# Design review: a minibinder against a Synechococcus Rap1a immunity protein domain

## The starting design

The starting design is an 81-residue minibinder of four helices and their loops, with a proline-rich stretch after helix 1. The model cannot place it on the target with confidence, so it has no dependable contacts to describe. The target is a Rap1a immunity protein domain-containing protein from an unclassified Synechococcus, and the sequence given may be just one domain of it.

Target: MRNQSIKTLALLGGLLLATTTAKAENPYDPNSYWFGFTAGAGATLCQSVKAGIISKANGVSVFDGIRESFETDPKITEFKDDFLVAFQILKKSPDCNGVIE

Starting design: SRERRLLPERLEEFFERAAGPPPDPPDSLIDLFVDAFELADLSDEEILERLDGPFAREAFRAFKAARRRRKERERREEEEE

Predicted structure:
């Protein structure tokens, strides 16, 4: 029951990155897309730091870069709220301790 | 709408109706993510062995695939010049 969110995030992350389909013909909700991107990338970065693949400092730097993109990139800044929702969920994950600030 | 708060179930229903997969993220975000893994100085196989669980492995593979697709497009564009 509680594990459904983790499995769904994994499915979303994998599906989001496997596509070459033109966006104009795609009925996907852009808010759901940017929520899933943040949740998927964030969970992966946190686990990569936990596994020693990426240093904590580099993990923090990548998260800061993602946040800055939502603040400054005109193509995605309108979805900053979706980023923030996923970010709050990631902050509560033990895997992300010390990586998300 | 209110249905966005139930994102996991919404996305499952959404994919059942959608004609195709979602688009790749911007190249700058792909590069930001993949560059962090390249600093590890490990092969993709070594990274995949260390990642805990299928979720992280799938996301890693997907970001790497997106990077390869972008590089292939750039190579084709250069050859067409």
């Amino acid at each position: 029951m509680r594990n459904q969110s983790i499995k769904t995030l994994a499915l979303l992350g994998g599906l989001l990155l496997a596509t070459t389909t033109a966006k104009a013909e795609n009925p996907y909700d852009p808010n759901s897309y940017w929520f899933g991107f943040t949740a998927g990338a964030g969970a992966t970065l946190c686990q990569s730091v936990k596994a020693g693949i990426i240093s904590k400092a580099n993990g923090v730097s990548v998260f800061d870069g993602i946040r800055e993109s939502f603040e400054t990139d005109p193509k995605i800044t309108e979805f900053k709220d979706d980023f923030l929702v996923a970010f709050q969920i990631l902050k509560k994950s033990p895997d992300c301790n010390g990586v998300i600030e | 709408s209110r249905e966005r708060r139930l994102l996991p179930e919404r996305l499952e229903e959404f994919f059942e109706r959608a004609a195709g997969p979602p688009p790749d993220p911007p190249d700058s975000l792909i590069d930001l993510f993949v560059d962090a893994f390249e600093l590890a100085d490990l092969s993709d196989e070594e990274i995949l062995e260390r990642l805990d669980g299928p979720f992280a492995r799938e996301a890693f593979r997907a970001f790497k695939a997106a990077r390869r697709r972008r590089k292939e497009r750039e190579r084709r564009e250069e050859e067409e010049e």

All structures and binding outcomes here are computed predictions, with no affinity measurements behind them. Each variant is built on, and compared with, the parent sequence, meaning the best design up to that point.

## The binder's loops and helices

The L51N variant is predicted to bind about as strongly as the parent sequence. The substitution replaces a hydrophobic leucine with a polar amide in the binder loop after helix 3. Neither version settles into a reliable pose, so the result says little about what this position needs. L51 stays.

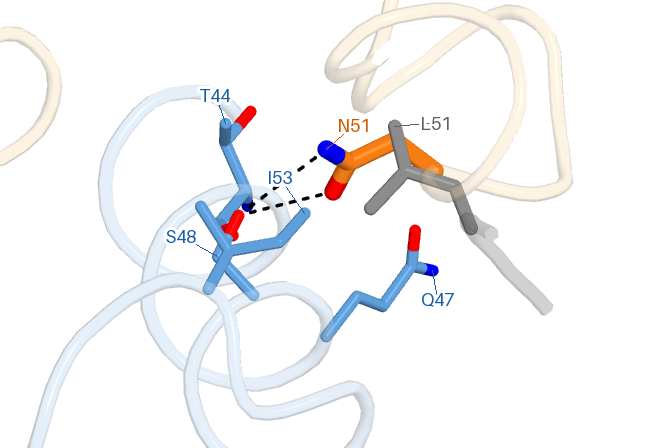
Binder substitution L51N with target T44, Q47, S48 and I53, showing the old side chain in gray, the new one in orange and target residues in blue. In every panel, a dashed line is a polar contact in that particular model; the discussion ignores those that don't recur across predictions.

Carrying A62M, the binder is expected to attach to the target with about equal firmness. Methionine gives helix 4 a longer, flexible side chain that could reach a hydrophobic surface, but the binder's placement remains uncertain. The substitution is not kept.

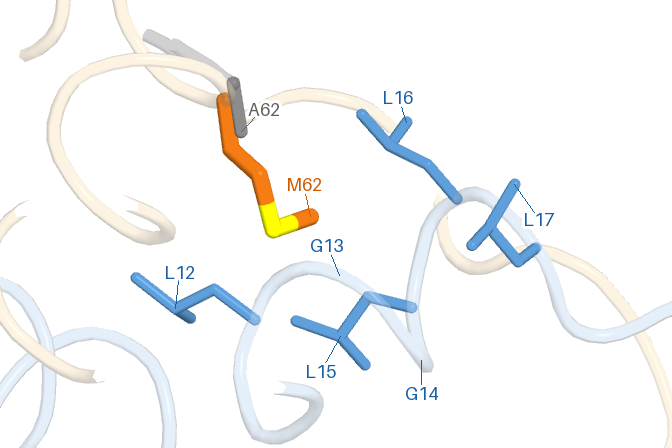
Binder substitution A62M with the target stretch from L12 to L17.

On this prediction, D24L together with L51N would make binding weaker. Both are loop substitutions, the first removing a negative charge from the proline-rich stretch. Since L51N alone changes little, the loss probably comes from D24L or from the pairing, though there is no trustworthy pose to show how. Both are dropped.

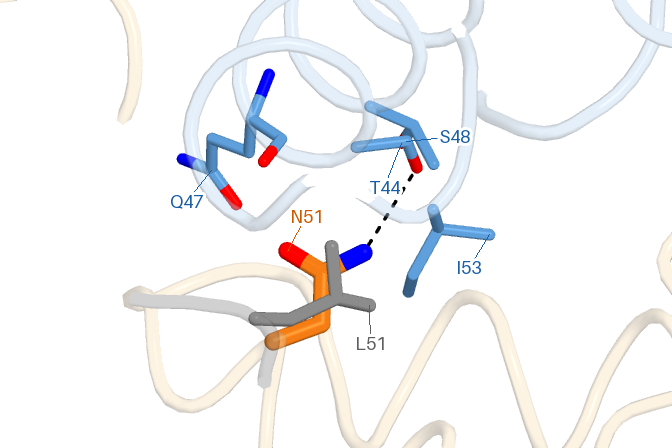
Binder substitution L51N with target T44, Q47, S48 and I53.

Incorporating P8R is predicted to leave affinity much as it is. It exchanges a rigid proline at the start of helix 1 for a long, positively charged side chain. The binder still finds no definite position on the target, and P8 is retained.

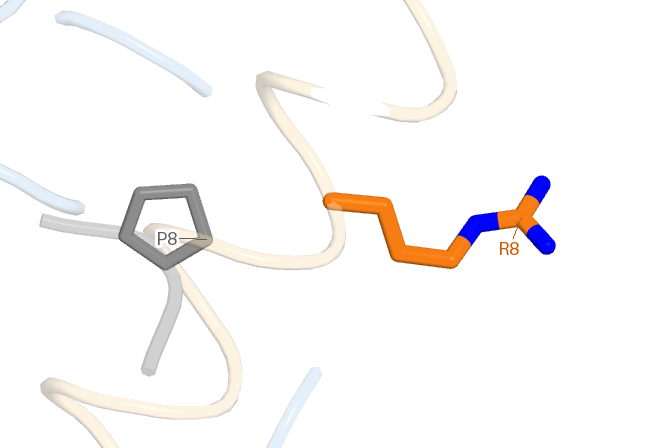
Binder substitution P8R, with the old binder laid onto the new pose and no target residue near enough to draw.

Modeling suggests that, with L7M and P25D, the binder loses affinity for the target. L7M keeps a hydrophobic residue in the N-terminal loop, while P25D puts a charge and more backbone freedom into the proline-rich stretch. With the pose unresolved and neither tested alone, the loss cannot be assigned to either. The parent sequence is unchanged.

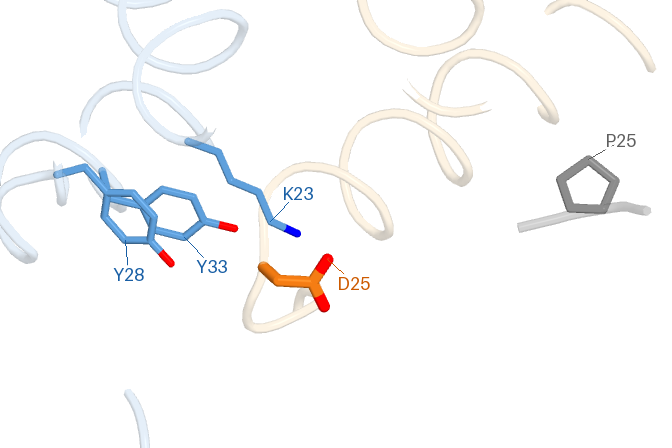
Binder substitution P25D with target K23, Y28 and Y33, the old binder laid onto the new pose.

The modeled interaction made by the L29P and F60Y variant roughly keeps the strength of the parent sequence. Proline removes a backbone hydrogen-bond donor early in helix 2, and tyrosine adds a hydroxyl to an aromatic ring in helix 4. An even result between two poorly placed designs is weak evidence that a formed interface would tolerate either. Neither is kept.

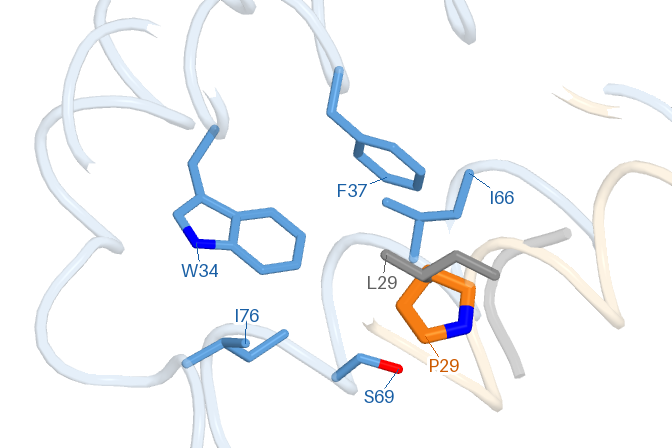
Binder substitution L29P with target W34, F37, I66, S69 and I76.

With R4Y, the binder is expected to hold the target about as firmly as before. The N-terminal loop gives up a positive charge for an aromatic ring, but no dependable binding arrangement emerges. R4 stays.

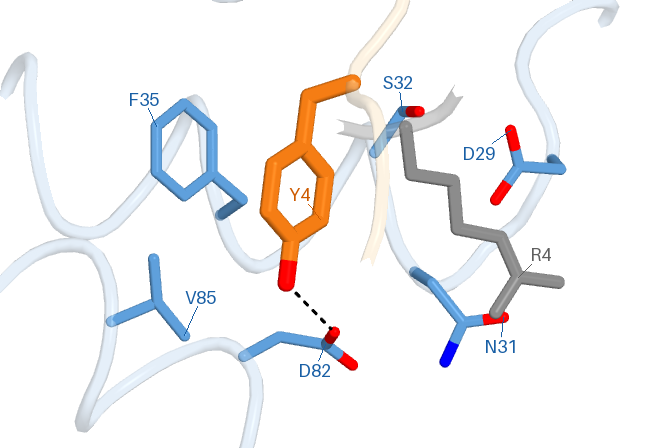
Binder substitution R4Y with target D29, N31, S32, F35, D82 and V85.

On this prediction, E3D would make binding stronger. The substitution shortens an acidic side chain in the same loop by one methylene group and preserves its charge. The binder now takes a pose whose contacts can be read, yet D3 itself has no consistent partner on the target, so its contacts do not explain the gain. E3D enters the parent sequence.

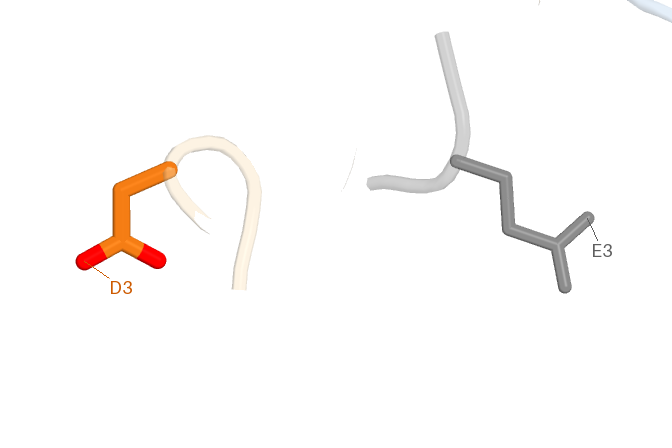
Binder substitution E3D, with the old binder laid onto the new pose and no target residue within drawing range.

## Helix 2 and the target surface around F37 and L45

Incorporating F33I is predicted to boost affinity by a large margin. In the parent sequence, F33 of binder helix 2 rests against target A41, T44 and L45. Isoleucine keeps the contact with L45 and otherwise meets target F37 and I66, a thoroughly hydrophobic set of neighbors.

The pose shifts as well. Binder F15 leaves target L11, while helix 4 gains contacts along a target helix: binder A56 with target A43, binder A59 with target T44, and binder F63 with target G40. A plausible reading is that the phenyl ring takes up room helix 4 needs, and that the compact, branched isoleucine lets both helices seat together. F33I is carried forward.

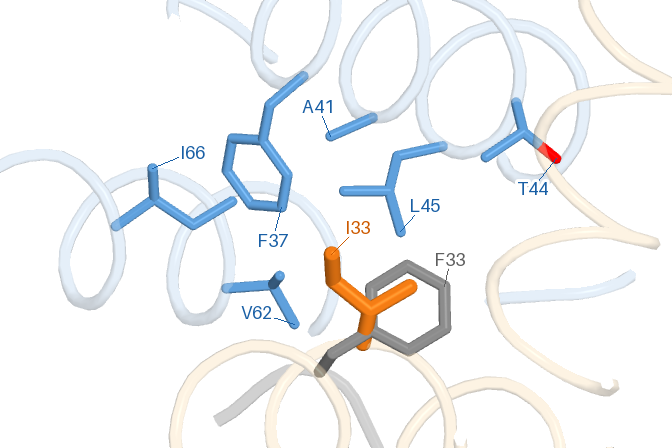
Binder substitution F33I with target F37, A41, T44, L45, V62 and I66.

## The edges near target Y28, F35 and Q47

Modeling suggests that, with P22M and D52E, the binder gains affinity for the target. In the binder's proline-rich loop, P22 touches target Y28, whereas M22 reaches both Y28 and Y33. Methionine's flexible, sulfur-containing side chain is well suited to lying against aromatic rings.

In the loop before helix 4, binder E52 makes the same backbone hydrogen bond to target Q47 as D52 does. The pose moves, and the backbone hydrogen bond from binder G20 to target Y28 is lost. The wider aromatic contact is a possible source of the gain, but no variant separates the two substitutions. Both join the parent sequence.

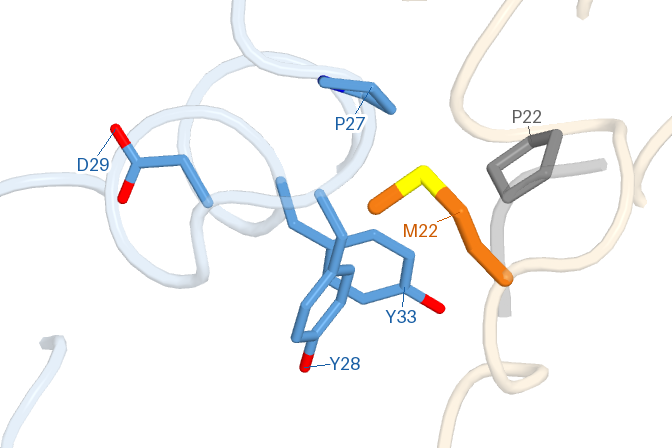
Binder substitution P22M with target P27, Y28, D29 and Y33, the old binder laid onto the new pose.

The interaction made by the R10K and G53T variant is predicted to gain strength over the parent sequence. In binder helix 1, R10 has no lasting target contact, while K10 lies against target F35, presumably through the hydrocarbon part of its side chain. Binder T53 preserves the backbone hydrogen bond that G53 makes to target Q47 and adds a hydrogen bond through its hydroxyl, which glycine cannot offer.

The accompanying shift has apparent costs. Binder L11 loses target F35, binder F14 loses target S32, and binder E52 comes close to the like charge of target D95. The new contacts may outweigh these, but the credit belongs to the pair, and both are kept.

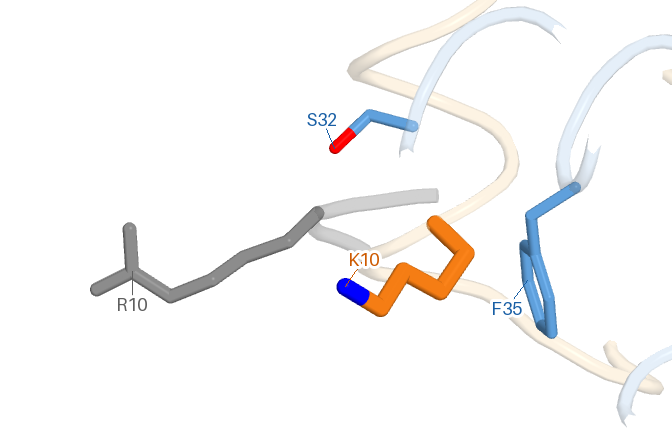
Binder substitution R10K with target S32 and F35, the old binder laid onto the new pose.

## Packing along the target from F35 to I54

Carrying A40S, the binder is expected to attach with much the same firmness. A40, in binder helix 2, sits against target I53, which the more polar serine only grazes. As the pose adjusts, binder M22 and P26 pick up target L17 and I76 respectively, while binder L7, K10 and F14 lose target I89, F35 and G36. These changes may offset one another. A40 is retained.

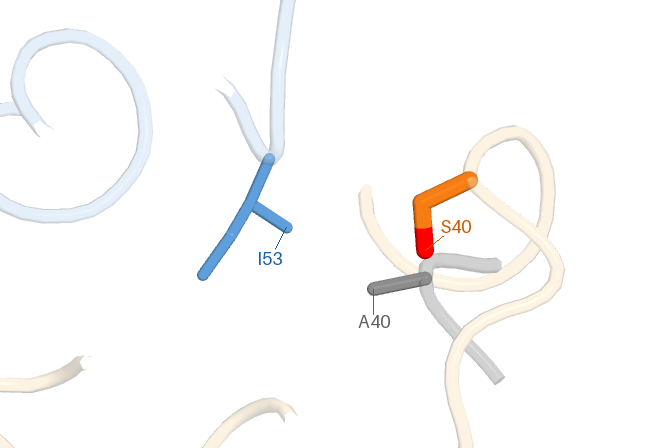
Binder substitution A40S with target I53.

On this prediction, L11F would make little difference to binding. L11, in binder helix 1, only brushes target A39, and the larger phenylalanine finds no stable contact at all. The shifted pose also parts binder K10 from target F35 and binder F14 from target G36, which suggests that these helix 1 contacts are not essential. The substitution is not adopted.

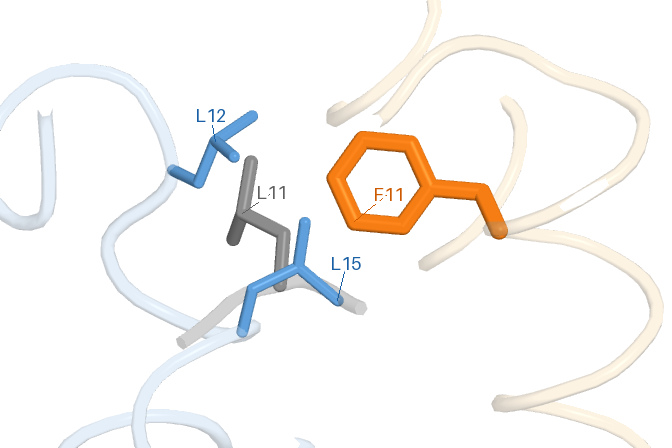
Binder substitution L11F with target L12 and L15, the old binder laid onto the new pose.

Incorporating A36P and F63L is predicted not to alter affinity appreciably. In binder helix 2, A36 lightly touches target I54 and V62, whereas proline packs properly against I54. In helix 4, F63 spans target F37, G40, A41 and T44, but the smaller leucine keeps only A41.

In the altered pose, binder P26 gains target I76 and binder F60 gains target T44, while binder L7 loses target I89 and binder A56 loses T44. Repacking may make up for the missing ring, although the effect of each substitution alone is unknown. Neither is carried forward.

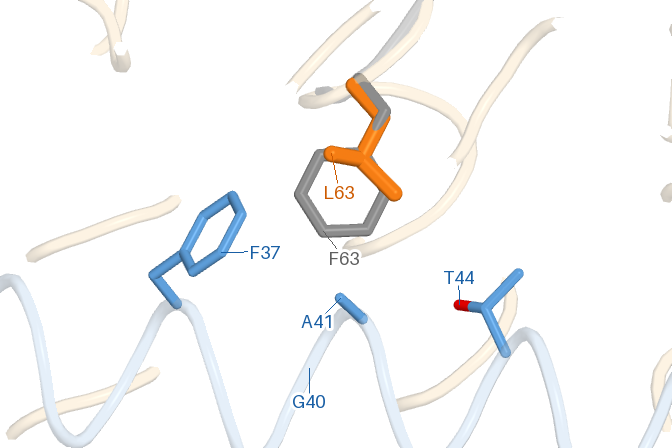
Binder substitution F63L with target F37, G40, A41 and T44.

Modeling suggests that, with F37L, the binder roughly retains its affinity for the target. Binder F37, in helix 2, covers target T44, L45, S48, I53 and I54, while leucine reaches only T44 and I54. The pose shifts so that binder F60 packs against target T44 and makes a backbone hydrogen bond to it, as binder A56 and F63 lose that residue. Binder P26 gains target I76, and binder L7 loses target I89. A smaller hydrophobic residue seems tolerable here, perhaps because its neighbors compensate. The parent sequence keeps F37.

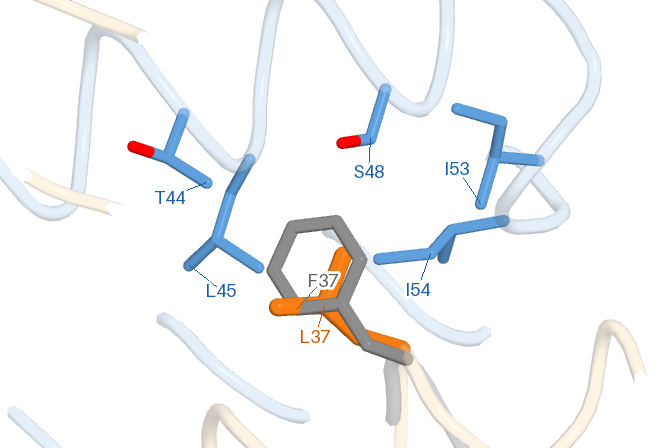
Binder substitution F37L with target T44, L45, S48, I53 and I54.

The modeled interaction made by the A40M variant loses strength against the parent sequence. Methionine in helix 2 contacts target I53 just as alanine does, so its extra length brings no new partner. The binder moves, with its L51 gaining target T44, its A56 losing T44 and its L7 losing target I89. Since serine is tolerated here and methionine is not, the likely constraint is size more than polarity. A40 stays.

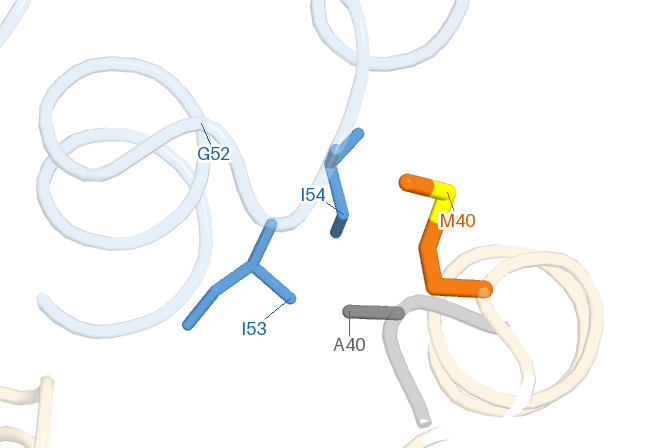
Binder substitution A40M with target G52, I53 and I54.

## The whole interface

The best design carries E3D, R10K, P22M, F33I, D52E and G53T. It is predicted to bind far more strongly than the starting design, and its interface is modeled with confidence.

Final design: SRDRRLLPEKLEEFFERAAGPMPDPPDSLIDLIVDAFELADLSDEEILERLETPFAREAFRAFKAARRRRKERERREEEEE

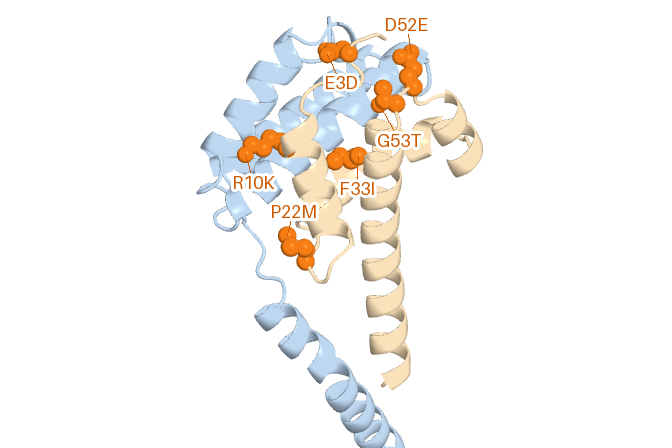
The final complex, with the target in pale blue, the binder in pale orange and the side chains that differ from the start as orange spheres.

## What this target wants from a binder

The predictions favor hydrophobic packing along the target helix that bears F37, G40, T44 and L45. The clearest preference is at binder position 33, for isoleucine over phenylalanine against target F37, L45 and I66. Binder L29 and L32 extend this patch around target I66. On helix 4, small A56 and A59 allow a close approach to the target helix, flanked by F55 and F63. Binder positions 37 and 63 hold phenylalanines with broad contacts, but leucine is tolerated at 37, and at 63 when paired with A36P.

At one edge, the modeled target Y28, Y33 and W34 take nonpolar loop residues: binder M22, P23, P25 and P26. Nearby, binder L7 and K10 rest on target F35, although these contacts can be lost with little predicted cost. At the other edge, target Q47 takes backbone hydrogen bonds from binder positions 52 and 53, plus one from the T53 hydroxyl. Binder E52 forms a salt bridge with target K50 but lies near target D95, so its charge may be a compromise. The substitutions at 10, 22, 52 and 53 are supported only as pairs.

The predictions argue against a phenyl ring at binder position 33 and against a long side chain at position 40, where a small residue suits target I53. Added bulk at position 11 brings no predicted benefit. D24L with L51N and L7M with P25D are also disfavored, though that evidence comes from designs without a reliable pose.